# Mutating a nanobody against a bacterial antitoxin

The target was a bacterial ribbon-helix-helix domain protein, the antitoxin component of a toxin-antitoxin system.

Target sequence: MDKKKQMIEYMVQDLIEIISETQNLEYENAMNLLYNSEIYNKLLDIETGLYRESPAYVYGLLQDEFNFGHIIQAEM

Starting nanobody, numbered sequentially like the target: QVKLEESGGGLVQAGGSLRLSCAASERRLSLHLMAWFRQAPGAEREFVAVISILGTTTYYADSVKGRFTISRDNAKVTVYLQMNNLKREDTAVYFCAVGGIGTDVFSAEEYQYWGQGTQVTVSS

Predicted structure:
Amino acid sequence: MDKKKQMIEYMVQDLIEIISETQNLEYENAMNLLYNSEIYNKLLDIETGLYRESPAYVYGLLQDEFNFGHIIQAEM
Amino acid sequence: QVKLEESGGGLVQAGGSLRLSCAASERRLSLHLMAWFRQAPGAEREFVAVISILGTTTYYADSVKGRFTISRDNAKVTVYLQMNNLKREDTAVYFCAVGGIGTDVFSAEEYQYWGQGTQVTVSS
Repeated sequence: MDKKKQMIEYMVQDLIEIISETQNLEYENAMNLLYNSEIYNKLLDIETGLYRESPAYVYGLLQDEFNFGHIIQAEM
Repeated sequence: QVKLEESGGGLVQAGGSLRLSCAASERRLSLHLMAWFRQAPGAEREFVAVISILGTTTYYADSVKGRFTISRDNAKVTVYLQMNNLKREDTAVYFCAVGGIGTDVFSAEEYQYWGQGTQVTVSS
């Protein structure tokens, strides 16, 4: 199994847990929030290297996307 | 039990400085955006400043830009407001608040948790 793919899968699980806890959302709703984000697309792109960052850091990027719009693709 | 506790308020002369602190009771609040609001007598609660989880994105009300600085320490789960060159118009009860993803950062009604407030009084 590709180690980088496995690291991405662990990050996704961690992010869903963080979203669920911080937003008081059911797991499926937390998943949908993440999957509809541009940060998720960047996480899947191995060239970004986001899979190597901490879950807290990536979650902070997710907040910036939804709350502040400072990520270029979040400004659409 | 989620608790936010403000401190650092007081009486200060115009032109002076104060530093407000707000400590959160639970570590998970380090994964929330943090903001300051204020309420003058007879007025509605108004936005002052907000800081992102990473501390990299901030916004300020126009009335405080250049004079106030928001910062946070995630290890202590604490948000700060450095207030310089204080004016009589800054007199208010200052509240800290935390919000999650999707919060309209300027709308007090969308914040999840609030402190009890700390009084700031600026005299001539």

None of these binders was made or assayed; all structures and binding effects are predictions.

Round 1. The mutation I101L altered a CDR3 residue that lay against target L33, Y59, L62, Q63 and F66 and made a backbone hydrogen bond to Q23. Binding was predicted to be about as strong as before, so the starting design remained the template. Leucine kept all these contacts and also reached target I19, suggesting that this largely hydrophobic site accepted either isomer.

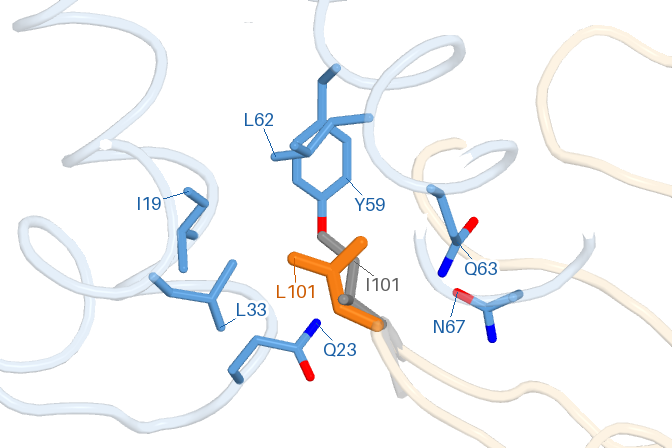
I101L beside target I19, Q23, L33, Y59 and L62, with the old side chain gray, the new one orange and target residues blue. The close-ups each come from a single predicted structure, whose polar contacts are dashed; some don't hold up in repeat predictions, and the text doesn't count them.

Round 2. T57I replaced a CDR2 threonine that rested on target F68. The variant was expected to bind more strongly and became the template. Isoleucine retained F68 and added contact with target D64. It is branched like threonine but larger and nonpolar, and so probably covered the aromatic ring better.

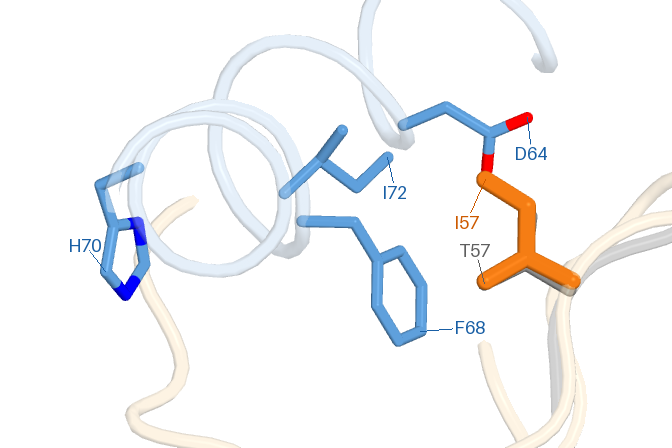
T57I near target D64 and F68.

Round 3. L33P/I57L changed binder L33, which touched target Q63 and N67 and hydrogen-bonded to Q63 through its backbone, and I57, which met D64 and F68. Predicted recognition deteriorated sharply, and the pair was discarded. The complex could not be modelled reliably. Proline lacks an amide hydrogen and restricts the backbone, making it a plausible cause, although I57L may have contributed.

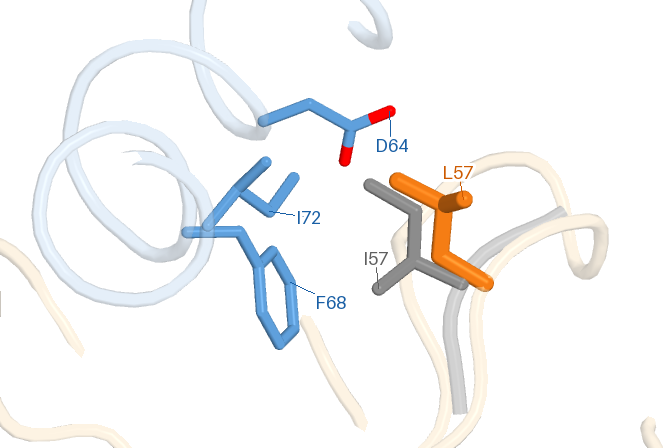
I57L, laid onto the earlier design's pose, with target D64, F68 and I72.

Round 4. G99F/G100Y placed aromatic rings in CDR3, where G99 had grazed target Q63 and the G100 backbone had bonded to N67. The pair appeared to hurt computed binding badly and was dropped. No dependable binding arrangement emerged. Glycine permits close approach and unusual backbone angles, and either ring may have interfered.

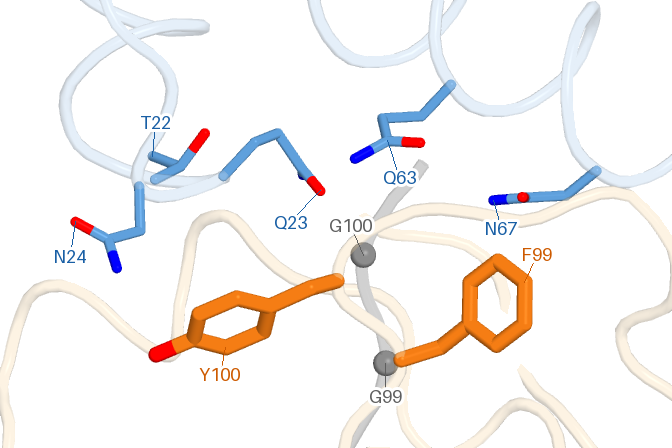
G99F/G100Y near target T22, Q23, Q63 and N67.

Round 5. L54P altered the CDR2 leucine that covered target Y57, G60 and L61. The variant was a weaker predicted binder, and the template stood. Its placement was uncertain, but proline probably offered less reach across this helical surface and may have distorted the loop.

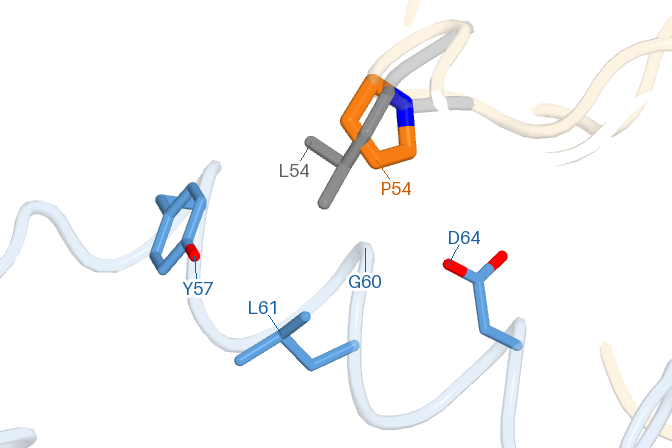
L54P beside target Y57, G60 and L61.

Round 6. G100L/F106M changed the glycine bonded to target N67 and a CDR3 phenylalanine that touched target I71. The pair weakened modelled binding and was not kept. L100 preserved the backbone bond and reached target Q23, but M106 found no lasting partner. Binder L33 gained target F68, while binder L31 lost A56. The lost hydrophobic contacts may have outweighed the gains.

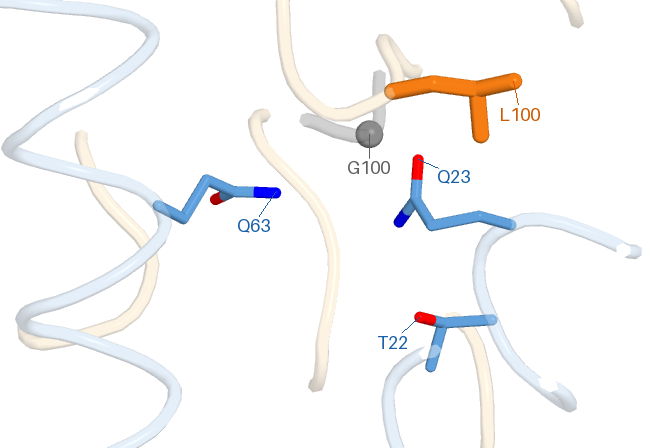
G100L with target T22, Q23 and Q63.

Round 7. L31I/G100V introduced two beta-branched residues, replacing the CDR1 leucine that met target T22, A56 and Y59 and the glycine bonded to N67. The variant was predicted to bind far less strongly and was set aside. It could not be positioned with confidence. Branching next to the backbone could have crowded either loop.

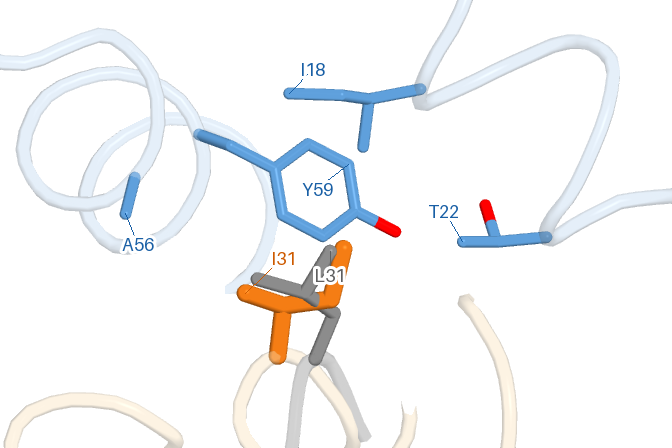
L31I near target I18, T22, A56 and Y59.

Round 8. L31I was made alone, at the leucine touching target T22, A56 and Y59. Expected binding was weaker than the template's, so leucine stayed. The model was again unreliable, but the loss suggested that shape mattered here as well as hydrophobicity. Since the previous round's loss was larger, G100V had probably done further harm.

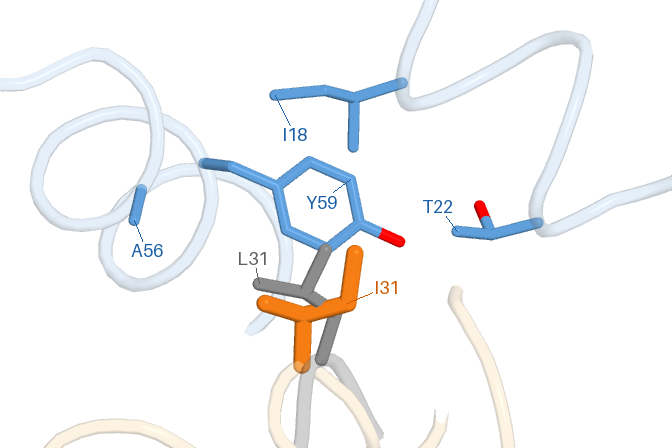
The single mutation L31I with target I18, T22, A56 and Y59.

Round 9. L54F/G100I enlarged the leucine over target Y57, G60 and L61 and the glycine bonded to N67. Predicted recognition fell steeply, and neither mutation was retained. No trustworthy complex was obtained. Every replacement of G100 had now accompanied a loss, which suggested a need for glycine, though none had been tried alone.

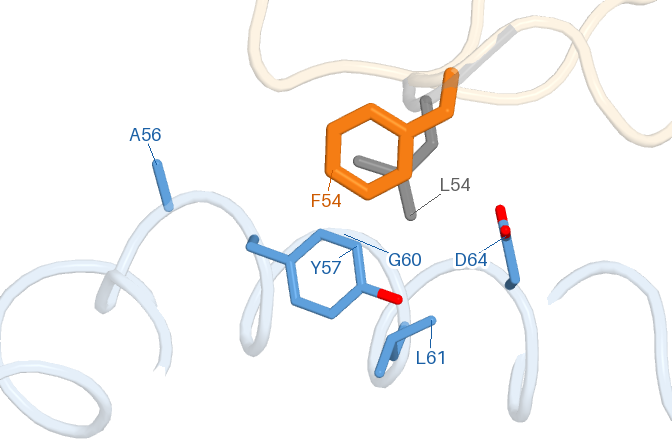
L54F among target A56, Y57, G60 and L61.

Round 10. S52N/I101L changed a CDR2 serine touching target F68 and the isoleucine set against target L33, Y59, L62, Q63 and F66. The pair appeared to help computed binding, and both mutations entered the template. N52 kept F68 and added a hydrogen bond to target D64, while L101 held much the same site but lost Q63. Because I101L had been neutral in round 1, the likelier cause was asparagine, whose amide can donate a hydrogen bond to a carboxylate.

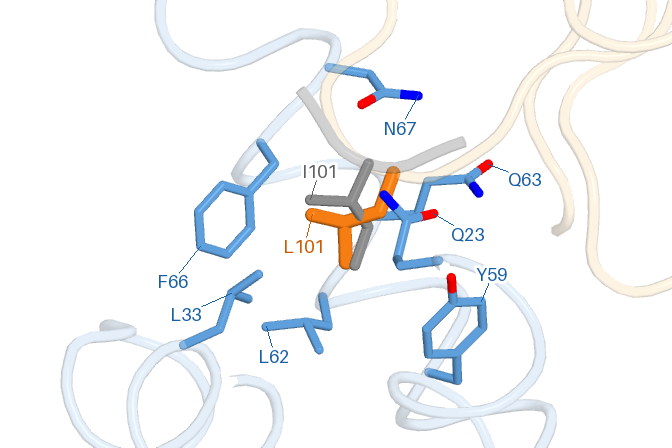
I101L with target Q23, L33, Y59, L62 and F66.

Round 11. F106L removed the ring that touched target I71. This variant was a weaker predicted binder than the template and was dropped. Leucine made no steady contact, and binder Y59 lost target F68. Like methionine earlier, it apparently could not substitute for the reach and flat face of phenylalanine.

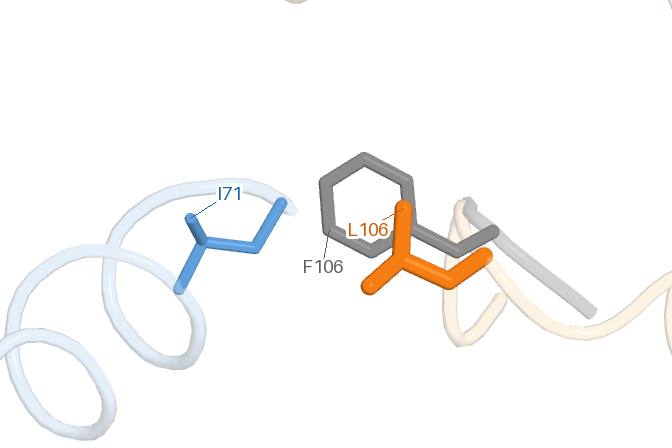
F106L beside target I71.

Round 12. V105N/F106Y added polar groups to the residues touching target F68 and I71, respectively. Modelled binding was essentially unchanged, and the template stayed as it was. N105 still met F68, Y106 had no persistent contact, and binder L33 traded target N67 for F68. Losing I71 was thus not always costly. An aromatic ring at 106 may have supported the loop itself, or V105N may have compensated.

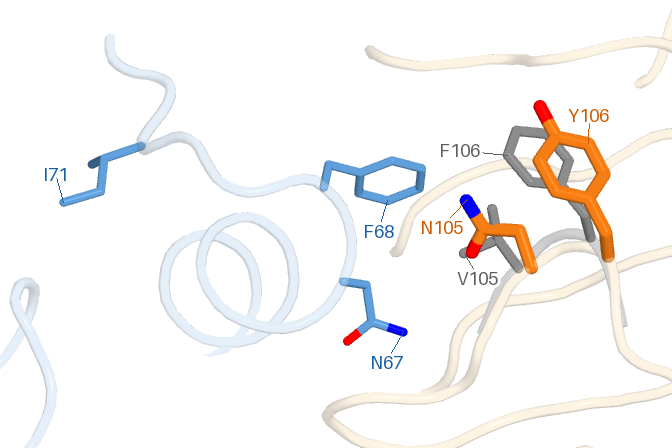
V105N/F106Y near target N67, F68 and I71.

Round 13. N52F replaced the asparagine that hydrogen-bonded to target D64 and touched F68. The variant was predicted to bind much less strongly, so asparagine remained. Its position on the target was unresolved. Phenylalanine cannot make that bond and was probably too bulky for a site that had accommodated serine and asparagine.

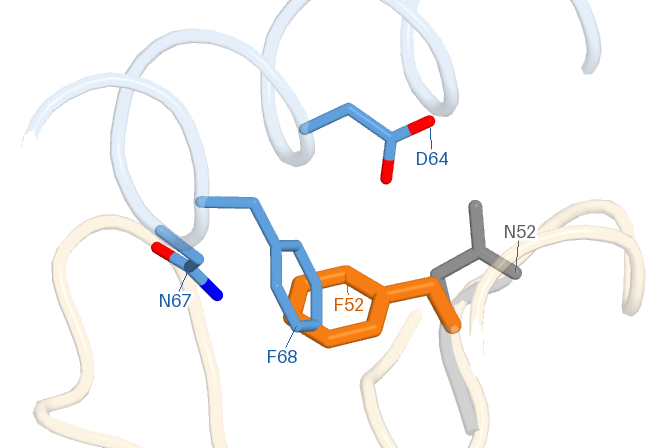
N52F, laid onto the earlier design's pose, with target D64, N67 and F68.

Round 14. L54W/L101Y substituted aromatics for the leucine on target Y57, G60 and L61 and the leucine on target Q23, L33, Y59, L62 and F66. Expected binding was weaker, and the pair was discarded. W54 touched only target A56 and Y57, and Y101 only Q23. Backbone bonds from binder L33 to Q63 and from residue 101 to Q23 disappeared, binder T103 switched its bond from N67 to H70, and binder L33 gained F68. The rings seemed too large for the leucines' sites.

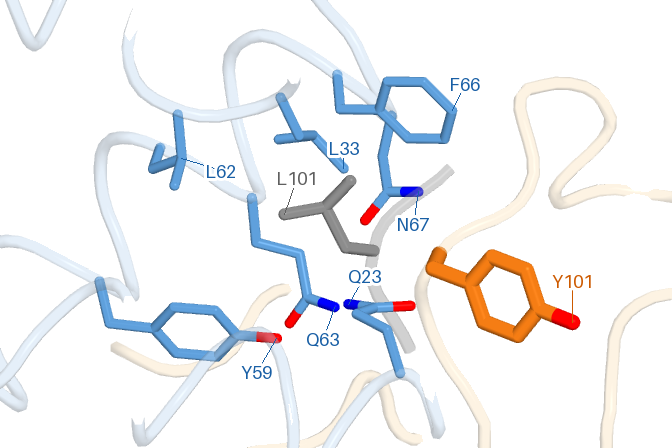
L101Y with target Q23, L33, Y59, L62 and F66.

Round 15. L33P/Q112A changed binder L33, which touched target N67 and bonded through its backbone to Q63, and Q112, which bonded to the target T22 backbone. Predicted recognition deteriorated greatly, and the template was kept. P33 still touched Q63, but both hydrogen bonds vanished. Binder L101 also lost target Y59 and L62, and T103 lost its bond to N67. Removing two polar anchors probably unsettled CDR3, though their shares could not be separated.

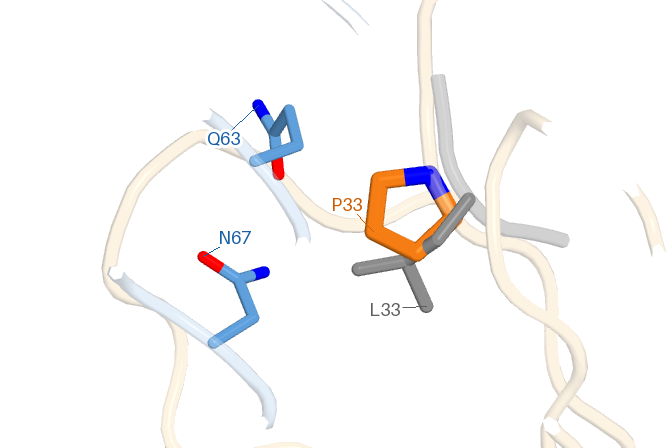
L33P beside target Q63 and N67.

Round 16. N52F/V105T altered two residues touching target F68, the first also hydrogen-bonded to D64. The pair appeared very harmful to computed binding and was dropped. No credible complex resulted. N52F alone had caused a large loss, so little could be learned about threonine at 105.

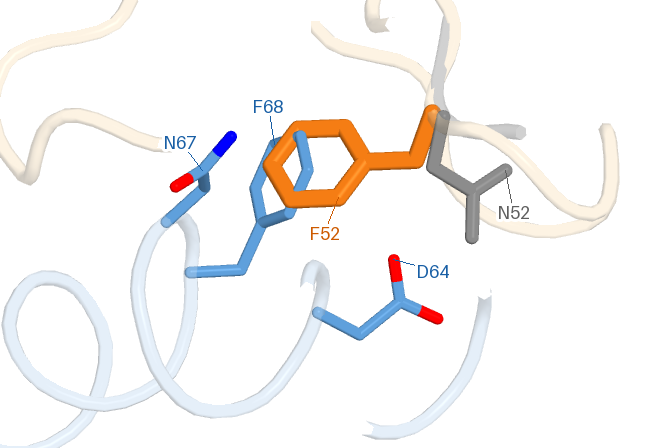
N52F, overlaid on the earlier design's pose, near target D64, N67 and F68.

Round 17. H32F/E110D changed a CDR1 histidine that only brushed target T22 and Q63 and a CDR3 glutamate with no regular contact. The variant was a stronger predicted binder and became the template. F32 settled against T22, binder L33 regained contact with target Q63, and D110 still had no partner. A nonpolar ring may have suited the threonine methyl group, although an indirect effect of E110D could not be excluded.

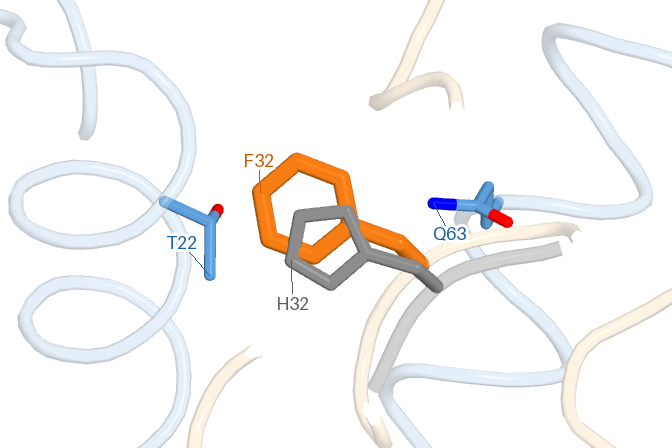
H32F with target T22 and Q63.

Round 18. F32Q/L101M replaced the ring on target T22 and the leucine among target Q23, L33, Y59, L62 and F66. The pair weakened modelled binding and was not adopted. Q32 only skimmed T22 and Q63, whereas M101 kept leucine's contacts and added Q63. Binder L33 exchanged Q63 and N67 contacts for F68. The looser fit at 32 was a plausible cause, but methionine's flexibility might also have carried a cost.

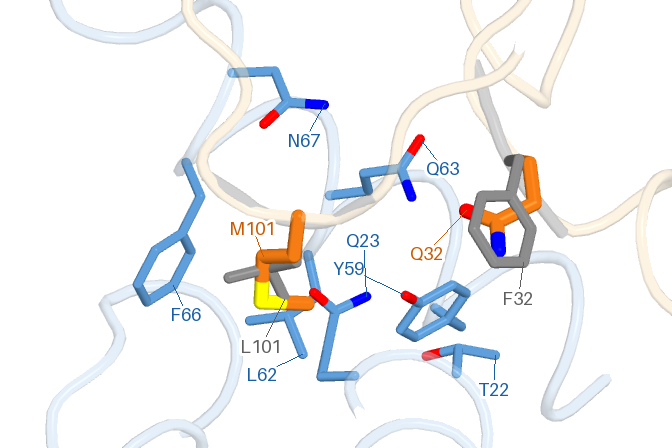
F32Q/L101M near target T22, Q23, Y59, L62 and Q63.

Round 19. L101I/T103I changed that same leucine, whose backbone bonded to target Q23, and a threonine whose backbone bonded to N67. The variant was predicted to bind more strongly and became the template. I101 gained target Q63 but lost target Y59 and the Q23 bond, while I103 kept the N67 bond. Binder L31 reached target I18, V105 reached N67, and binder L33 traded Q63 and N67 side-by-side contacts for F68. The earlier tie at 101 pointed tentatively to T103I, but the contacts offered no clear explanation.

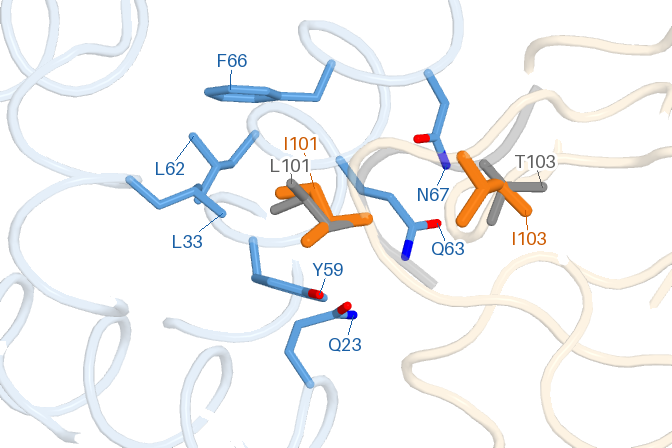
L101I/T103I with target Q23, L33, L62, F66 and N67.

The best design overall carried H32F/S52N/T57I/T103I/E110D, with isoleucine restored at 101. Its interface was modelled with confidence, and its predicted binding was far stronger than the starting nanobody's.

Final sequence: QVKLEESGGGLVQAGGSLRLSCAASERRLSLFLMAWFRQAPGAEREFVAVINILGTITYYADSVKGRFTISRDNAKVTVYLQMNNLKREDTAVYFCAVGGIGIDVFSAEDYQYWGQGTQVTVSS

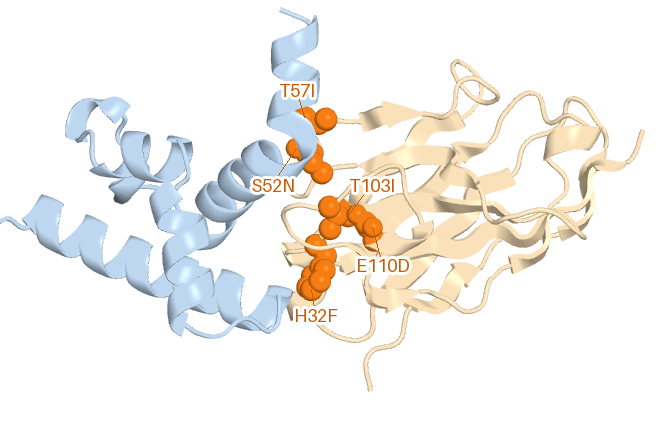
The final complex, with the target pale blue, the binder pale orange and side chains that differ from the start as orange spheres.

The predictions favored a binder that covered the target's helices with moderately sized hydrophobic side chains: isoleucine or leucine at 101 against target L33, L62 and F66, leucine at 31 against target I18, A56 and Y59, and I53 and L54 around target G60. Around target F68 they favored binder L33, I57, Y59 and V105, though 105 appeared to tolerate asparagine. Aromatic rings suited binder position 32, beside target T22, and 106, near target I71.

The favored polar anchors were binder N52 to target D64, Q112 to the target T22 backbone, binder Y59 to target E75, and backbone bonds from binder L33 to Q63 and from G100, G102 and I103 to N67. The predictions argued against phenylalanine at binder position 52, proline at 54, isoleucine at 31 and leucine at 106. On evidence from paired mutations only, they also discouraged proline at 33, replacing the glycines at 99 and 100, and large aromatics at 54 and 101.